# Shaping a nanobody against a nucleotidyl transferase domain

A phenylalanine on a helix, surrounded by leucine, valine and methionine, marks this site on a polymerase nucleotidyl transferase domain-containing protein from Pseudomonadota. Beyond that hydrophobic patch lie strands and loops rich in charged residues.

Target sequence: MKRLPIDQETLKNLCQKYRIRRLALFGSVLKGTENLDSDIDLIVEFYQDTQPTLFDLVMMEEAFSKLMKRPVDLRTPAELSRYFRKQVLEEAEVQYESA

Starting nanobody: QVQLVESGGGSVQAGGSLRLSCAASGNTSGIFFIGWFRQAPGKEREGVAALELDDLQTYYADSVKGRFTVSLDNAKNTVYLQMNSLKPEDTALYYCAAKAYRSSGPPDQRRSGLYWGQGTQVTVSA

In silico complex, binder last:
């Protein structure tokens, strides 16, 4: 199973900083069709009382990209097509989830 | 690929105005977000003002609302930041940023990229 190229304590600290409840890998990296330069596709879910701005999401995407040394594409579940959303969320590999 | 080039920075006294420009080139048809971020010495980069290009909705940081205006010239692929009533606290390196789709295909399967310019310095003296 695929894991993000960062240590788990660093991932936990970044997710806690941004109030991320759940972070999951999807797309080509999960399906094993990626190459070493492929973008990392992540689904991000926040606590219900957290409403990040567009600026927050851009800075999170940059922060994850720097830590992983690869481009990261962050999406919320709402940004997924209604047609594919359920399947994507069911097939995504959880990388971080709060207790 | 998208390239972003900022211009219009400079030094100004508090209360003054500056207009920054961000010229986009390359594969610009896929851009769906474009805006301005800034980084003061010793601080983290922060959002300033931006546009969503689908509906031209604008976004502003609370610290600049009422003083800064973001606008777009589609014919020139250029985004502007009009900065009025400048304060010493506005001193920073200002970056243009854009998000653009990088592949064709269904919208839910297209990848996007985040692109940055090299920045333009704004210095506001008391």
């Amino acid at each position: 199973m695929k894991r993000l190229p960062i240590d788990q304590e660093t991932l936990k600290n970044l997710c806690q900083k941004y109030r991320i409840r759940r972070l999951a890998l999807f797309g080509s990296v999960l399906k094993g069709t990626e190459n070493l330069d492929s973008d990392i596709d992540l689904i991000v879910e926040f606590y219900q009382d957290t409403q990040p701005t567009l600026f927050d999401l851009v800075m999170m995407e940059e922060a994850f990209s720097k830590l992983m040394k690869r481009p990261v594409d962050l999406r919320t579940p709402a940004e997924l097509s209604r047609y594919f959303r359920k399947q994507v969320l069911e097939e995504a590999e959880v990388q971080y989830e709060s207790a | 690929q998208v390239q972003l080039v900022e211009s219009g920075g400079g030094s100004v006294q508090a209360g003054g105005s500056l207009r920054l420009s961000c010229a986009a080139s390359g594969n610009t048809s896929g851009i769906f977000f474009i805006g301005w971020f800034r980084q003061a010495p010793g601080k983290e980069r922060e959002g300033v003002a931006a546009l969503e290009l689908d509906d031209l909705q604008t976004y502003y940081a609370d610290s600049v609302k009422g003083r800064f205006t973001v606008s777009l010239d589609n014919a020139k692929n250029t985004v502007y930041l009009q900065m009025n009533s400048l304060k010493p606290e506005d001193t920073a390196l200002y970056y243009c940023a854009a998000k653009a789709y990088r592949s064709s295909g269904p919208p839910d399967q297209r990848r996007s990229g985040l692109y940055w310019g090299q920045g333009t310095q704004v210095t506001v003296s008391a």

All structures and outcomes here are computed predictions, so experiments might show different effects on binding. Residues are numbered sequentially along each chain, without an antibody numbering scheme.

At the start, the binder's framework, helped by its CDR loops, covers target Leu54, Phe55, Val58 and Met59, while CDR3 also reaches the charged region. Each mutant is made from, and compared with, the working design, meaning the best so far.

## Mutant 1

Problem: What do Gly105Tyr and Gln109Asp, both in CDR3, do to the complex?

Solution: They are predicted to destabilize it. Position 105 has no lasting target contact either way, and Asp109 loses glutamine's light touch on target Arg75 and Phe84. Other CDR3 contacts with target Ser81, Asp39 and Glu62 disappear, suggesting that the loop shifts.

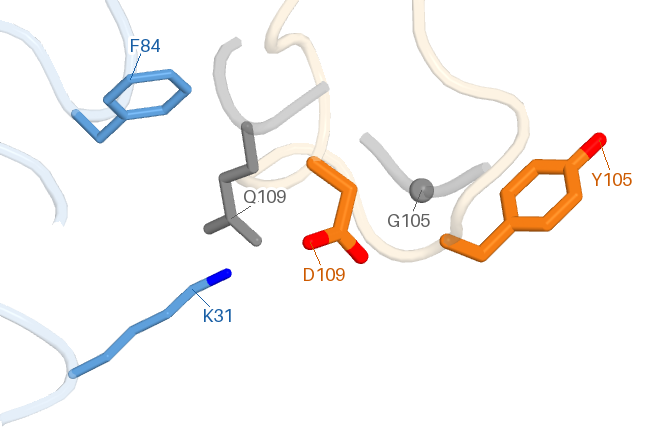
Gln109Asp and Gly105Tyr are shown with old side chains in gray, new ones in orange, and target Lys31 and Phe84 in blue. These views use one predicted model apiece and draw its polar contacts as dashes; the text goes by what most predictions agree on, which may be fewer bonds.

## Mutant 2

Problem: How does Ala50Ile in CDR2 fare with Arg111Asn in CDR3?

Solution: The mutant ranks lower. Ile50 keeps target Phe55 and adds Leu54. Asn111 only grazes the target, giving up arginine's salt bridge to Asp41 and hydrogen bonds to Ser28 and the Asp39 backbone. Neighboring contacts also rearrange, and either edit could be responsible.

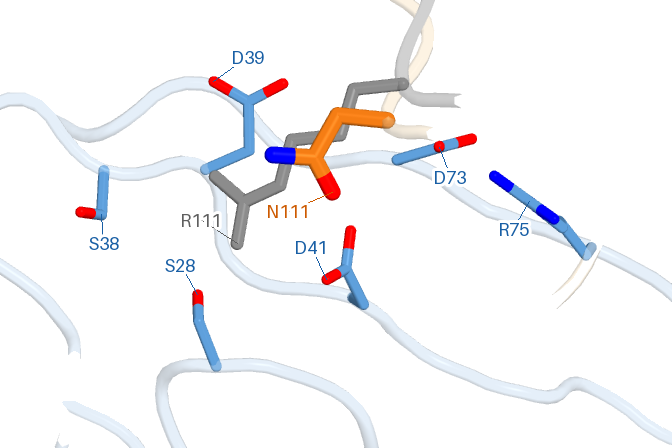
Arg111Asn is shown with target Ser28, Asp39, Asp41, Asp73 and Arg75.

## Mutant 3

Problem: What follows from Asp108His and Leu114Val in CDR3?

Solution: The result is a large predicted loss. His108 still rests on target Ser81 but loses the backbone hydrogen bond to Arg75. Val114 keeps target Val58 while trading Glu62 for Glu61. The shorter, branched valine may fit the helix less well, though its effect is not isolated.

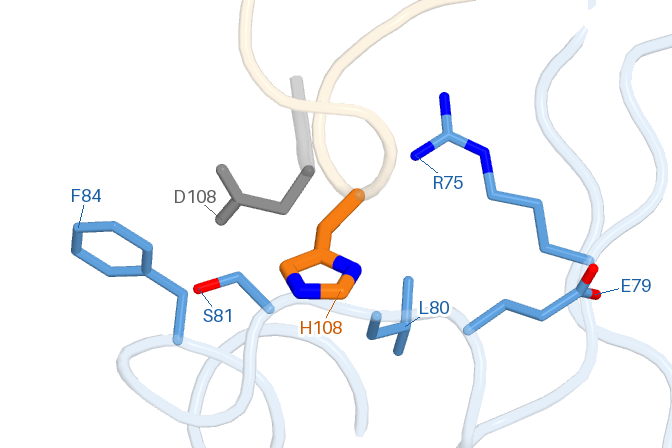
Asp108His appears with target Arg75, Ser81 and Phe84.

## Mutant 4

Problem: Where does a mutant with the CDR3 edits Asp108Glu and Arg111Tyr rank?

Solution: It ranks lower. The longer Glu108 lies against target Phe84, leaving Ser81 and the backbone bond to Arg75. Tyr111 touches target Asp41 without arginine's salt bridge or hydrogen bonds. Exchanging polar bonds for simple packing may account for the drop.

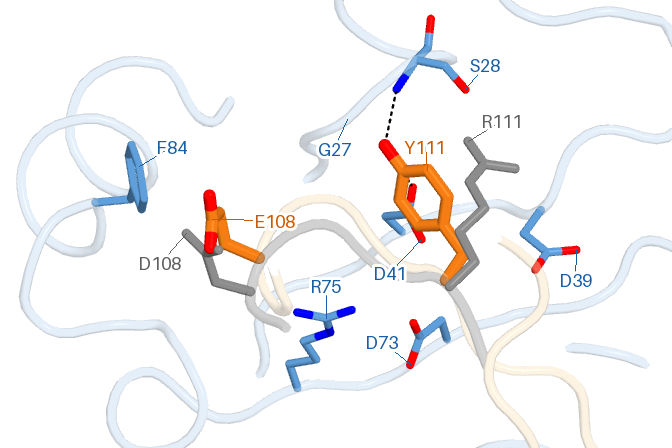
Arg111Tyr and Asp108Glu are drawn with target Asp39, Asp41, Arg75 and Phe84.

## Mutant 5

Problem: What happens when CDR3 takes Arg102Gln, Ser112Asn and Leu114Tyr?

Solution: The edits are predicted to destabilize the complex greatly. Beforehand, Arg102 pairs with target Asp39, Ser112 brushes target Asp39 and Asp73, and Leu114 sits on target Val58 and Glu62. The mutant has no reliable placement, so lost charge and added bulk are only possible causes.

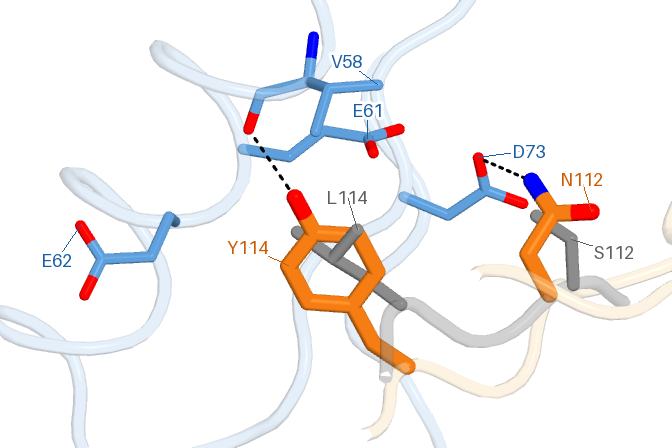
Leu114Tyr and Ser112Asn are shown with target Val58, Glu61, Glu62 and Asp73.

## Mutant 6

Problem: What is the effect of Gln109Glu and Arg111Gln in CDR3?

Solution: The ranking is about unchanged, and the starting sequence remains the working design. Glu109 replaces faint contacts with a salt bridge to target Lys31. Gln111 stays against target Asp39 but loses arginine's hydrogen bonds and bridge to Asp41. The changes may cancel, or neither may matter much.

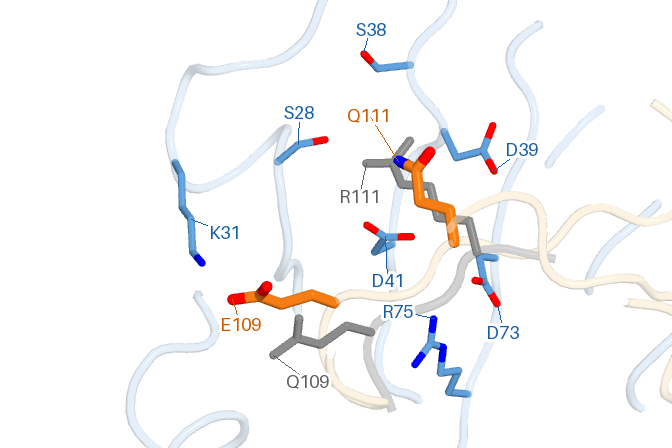
Arg111Gln and Gln109Glu appear with target Lys31, Asp39 and Asp41.

## Mutant 7

Problem: How do Gly105Tyr, Gln109Asp and Gly113Arg fare together in CDR3?

Solution: They bring a predicted gain, and all three enter the working design. Where glycine has no steady partner, Arg113 forms a salt bridge with target Asp39 and lies against Pro71. Tyr105 and Asp109 only skim target Lys31 and Arg75, respectively.

Mutant 1 has the same edits except Gly113Arg and ranks lower, so the arginine makes the difference here. Its long, positive side chain probably suits a spot offering both an acid and a proline ring.

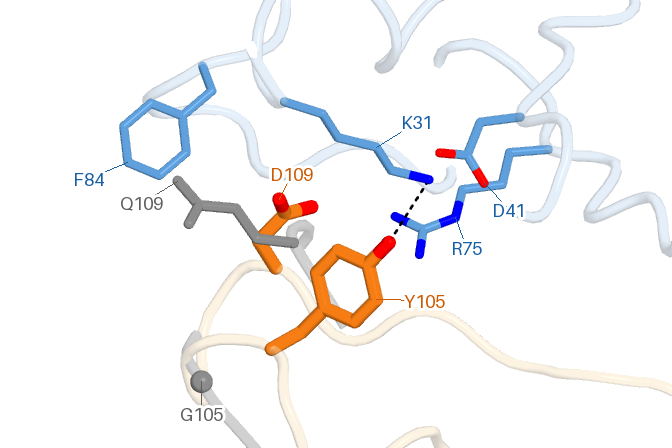
Gln109Asp and Gly105Tyr are drawn with target Lys31, Asp41, Arg75 and Phe84.

## Mutant 8

Problem: What does Leu114His in CDR3 do on its own?

Solution: It causes a large predicted loss. Histidine hydrogen-bonds to target Glu61 and Glu62 but gives up leucine's contact with Val58. Hydrophobic cover seems to be worth more here than new polar bonds, which must compete with water.

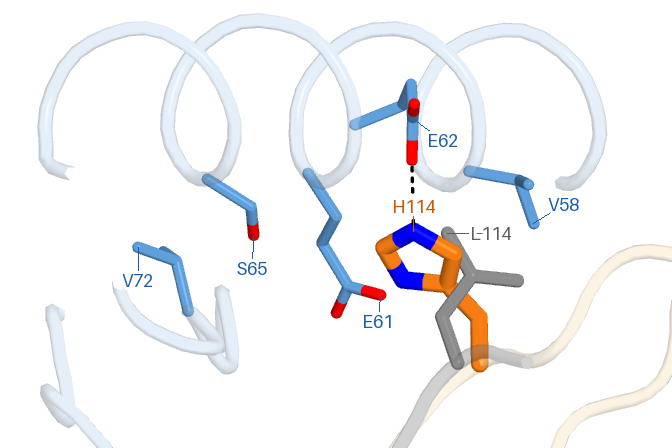
Leu114His is shown with target Val58, Glu61 and Glu62.

## Mutant 9

Problem: How does the complex respond to Lys99Glu at the start of CDR3?

Solution: The mutant ranks far lower. Lys99 forms a salt bridge with target Glu61, whereas the mutant cannot be positioned with confidence. Reversing the charge probably turns attraction into repulsion.

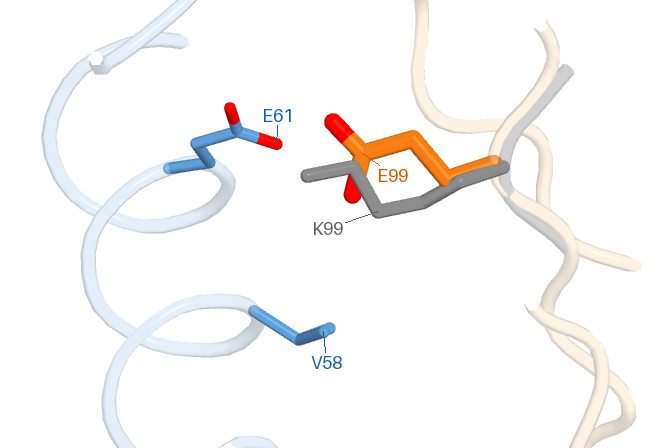
Lys99Glu appears with target Val58 and Glu61.

## Mutant 10

Problem: What comes of Ser29Pro in CDR1 with Ser104Gly in CDR3?

Solution: The pair is predicted to stabilize the complex, and both edits join the working design. Neither position holds the target before or after, and binder Arg111 loses its packing against target Asp41, so contacts do not explain the gain. Proline restricts a backbone and glycine frees it, making loop shape a possible cause.

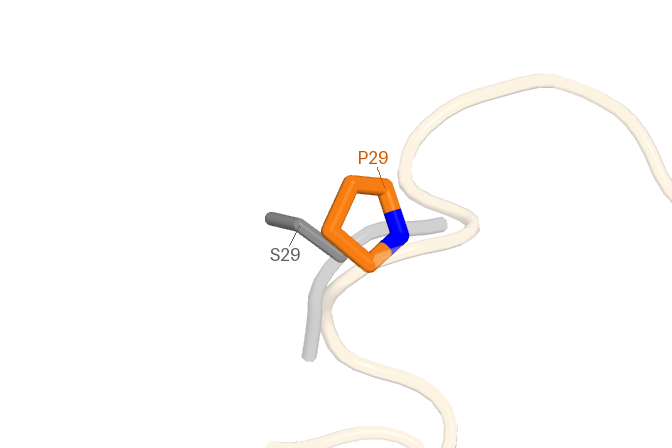
Ser29Pro is shown with no target residue near enough to draw.

## Mutant 11

Problem: Where do the CDR3 edits Lys99Tyr, Asp108Ile and Arg111Tyr leave the design?

Solution: It ranks far lower. In the working design, these positions respectively bridge to target Glu61, touch Ser81, and bridge to Asp41 near the like-charged Arg75. No trustworthy arrangement emerges for the mutant. Losing Lys99 may contribute, but the edits cannot be separated.

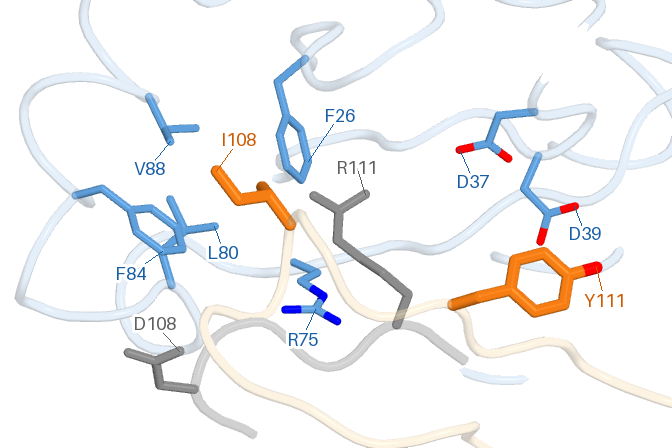
Arg111Tyr and Asp108Ile are overlaid on the earlier design's pose, with target Asp39, Arg75, Leu80 and Phe84.

## Mutant 12

Problem: What results from Ala50Tyr in CDR2 plus Arg111Ile and Arg113Tyr in CDR3?

Solution: There is a large predicted loss. The edits remove the arginines that pair with target Asp41 and Asp39, and put a bulky ring where alanine meets target Phe55. Lost attraction or crowding could be responsible, but the mutant's pose is too uncertain to tell.

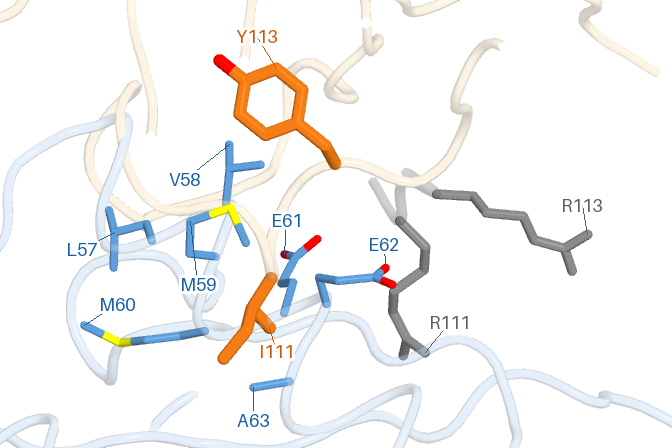
Arg111Ile and Arg113Tyr are superimposed on the earlier design's pose, with target Val58, Met59, Glu61 and Glu62.

## Mutant 13

Problem: How do Arg102Lys and Arg113Asn in CDR3 affect the complex?

Solution: They are predicted to destabilize it strongly. Lys102 keeps the salt bridge to target Asp39 but loses the packing there and the bridge to Asp37. Asn113 hardly reaches target Asp39 and leaves Pro71. Arginine's reach and broad charged tip may suit this acidic patch at either position.

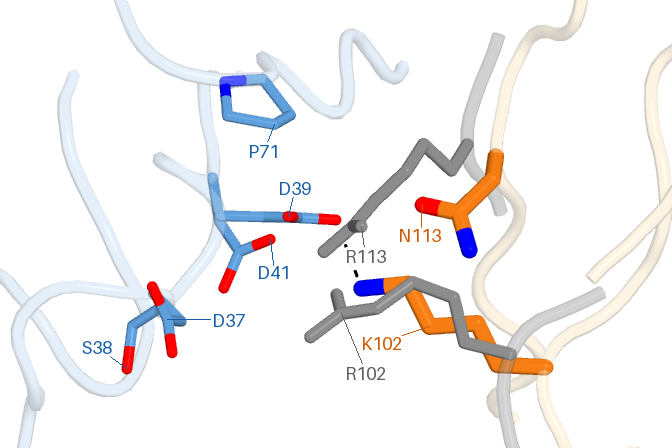
Arg102Lys and Arg113Asn are drawn with target Asp37, Asp39 and Pro71.

## Mutant 14

Problem: What happens with Tyr105Gly, Asp109Gln and Ser112Pro in CDR3?

Solution: The mutant ranks far lower. The two reversions remove bonds present in the working design: Tyr105's hydrogen bond to target Asp37 and Asp109's salt bridge to target Arg75. Pro112, which has no amide hydrogen, loses serine's backbone bond to target Asp73. Binder Arg102 and Arg113 also shed contacts, suggesting a wider disturbance of the loop.

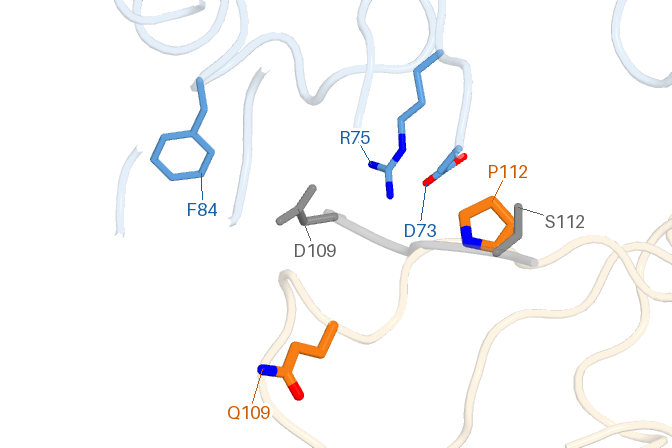
Ser112Pro and Asp109Gln appear with target Asp73, Arg75 and Phe84.

## Mutant 15

Problem: What do Phe33Tyr in CDR1, Tyr59Phe in CDR2 and Arg110His in CDR3 yield?

Solution: They yield a large predicted loss. Tyr33 keeps target Leu54 but loses Val58, while binder Phe59 preserves the contacts with target Leu54 and Phe55. His110 retains the backbone bond to target Arg75 and adds Leu80, and binder Arg111 loses its bridge to target Asp41. Several costs may add up.

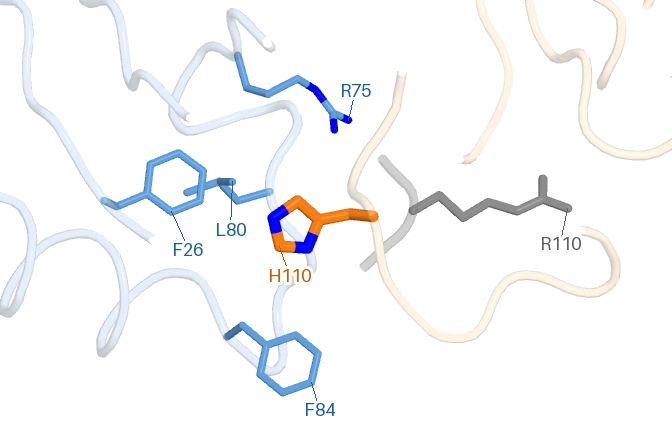
Arg110His is shown with target Phe26, Arg75, Leu80 and Phe84.

## Mutant 16

Problem: How does Arg110Gln in CDR3 fare alone?

Solution: It ranks lower. The backbone bond to target Arg75 survives, and glutamine adds contact with Ser81. Nearby, binder Ser112 gains a hydrogen bond to target Asp73, while Arg111's bridge to target Asp41 gives way to packing. Arg110 may help arrange the loop, but the contacts give no clear cause.

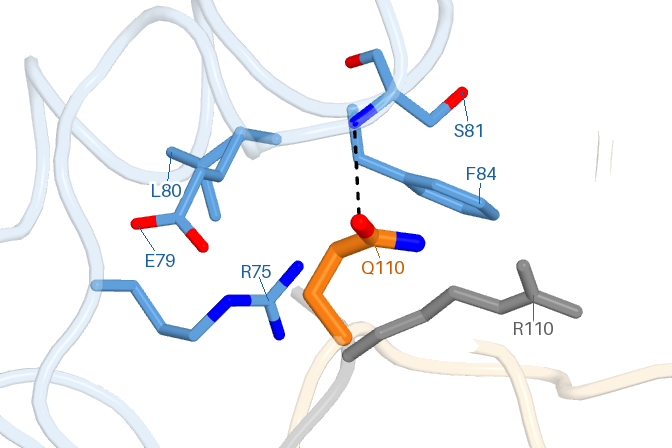
Arg110Gln is drawn with target Arg75, Glu79 and Ser81, with the old binder overlaid on the new pose.

## Mutant 17

Problem: What does Phe33Tyr in CDR1 do by itself?

Solution: It is predicted to destabilize the complex. Both rings lie against target Leu54 and Val58, so the contacts leave this unexplained. The added hydroxyl may be poorly accommodated beside these nonpolar side chains.

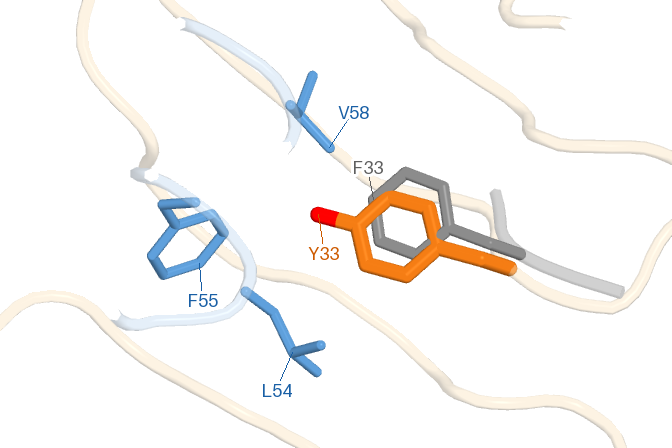
Phe33Tyr appears with target Leu54, Phe55 and Val58.

## Mutant 18

Problem: What follows from Arg102His and Asp108Trp in CDR3?

Solution: A predicted loss follows. His102 offers a hydrogen bond to target Asp39 in place of salt bridges to Asp37 and Asp39. Position 108 moves from target Ser81 to Phe84. Weaker charge pairing is a plausible cause, although tryptophan may contribute.

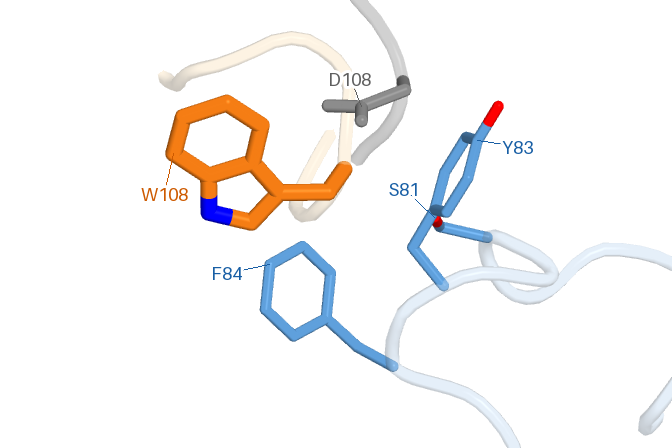
Asp108Trp is shown with target Ser81, Tyr83 and Phe84.

## Mutant 19

Problem: What is the effect of Arg111Ala in CDR3?

Solution: It gives a predicted gain and is kept. Arg111 bridges to target Asp41 but sits near the positive Arg75, whereas alanine only brushes target Asp73 and Arg75. Binder Arg102 now pairs with target Asp39, Asp41 and Asp73, though it too approaches Arg75.

A small residue may relieve repulsion at position 111 and leave the acids to Arg102. Earlier replacements at 111 all come with other edits, so they never establish that this arginine is needed.

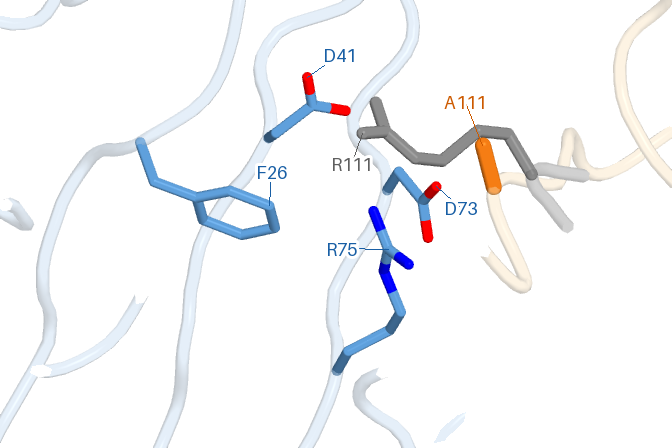
Arg111Ala is drawn with target Phe26, Asp41, Asp73 and Arg75.

## What this target wants from a binder

Mutant 19 is the best design overall, ranking far higher than the start with a confidently predicted interface. It carries Ser29Pro, Ser104Gly, Gly105Tyr, Gln109Asp, Arg111Ala and Gly113Arg.

Final sequence: QVQLVESGGGSVQAGGSLRLSCAASGNTPGIFFIGWFRQAPGKEREGVAALELDDLQTYYADSVKGRFTVSLDNAKNTVYLQMNSLKPEDTALYYCAAKAYRSGYPPDDRASRLYWGQGTQVTVSA

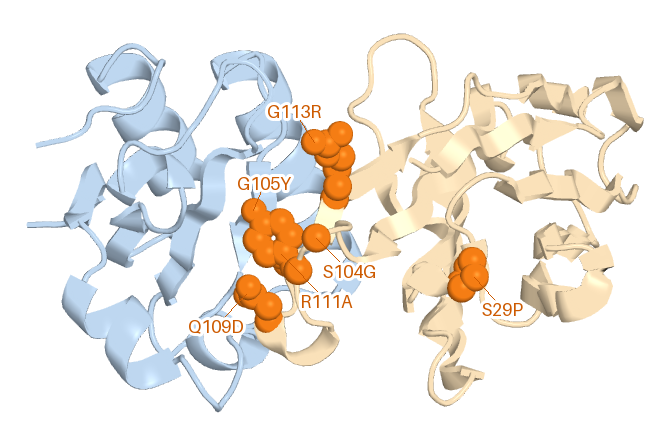
The whole final complex shows the target in pale blue, the binder in pale orange and the side chains that differ from the start as orange spheres.

The predictions favor nonpolar cover for the target's Leu54, Phe55, Val58 and Met59. Binder Phe33, Phe37, Ala50, Tyr59, Leu114 and Trp116 supply much of it, and single edits support phenylalanine at 33 and leucine at 114. Complementary charges accompany this cover, with binder Lys99 meeting target Glu61 and the untested binder Glu44 meeting target Lys17.

At the target's aspartate cluster, the predictions favor long, positive side chains at binder positions 113 and probably 102, with a small residue at 111. Binder Asp109 pairs with target Arg75, while binder Asp108, Arg110 and Ser112 make backbone hydrogen bonds to target Ser81, Arg75 and Asp73, respectively. Binder Pro29 and Gly104 are favored as a pair despite making no steady contact.

The predictions argue against an acid at binder position 99, added polarity at 33 or 114, and glutamine at 110. Less directly, they disfavor proline at 112 and replacing several charged CDR3 residues with bulky, uncharged ones. They favor placing each positive charge with the target's Arg75 in mind as well as its acids, since a salt bridge alone does not show that a residue helps.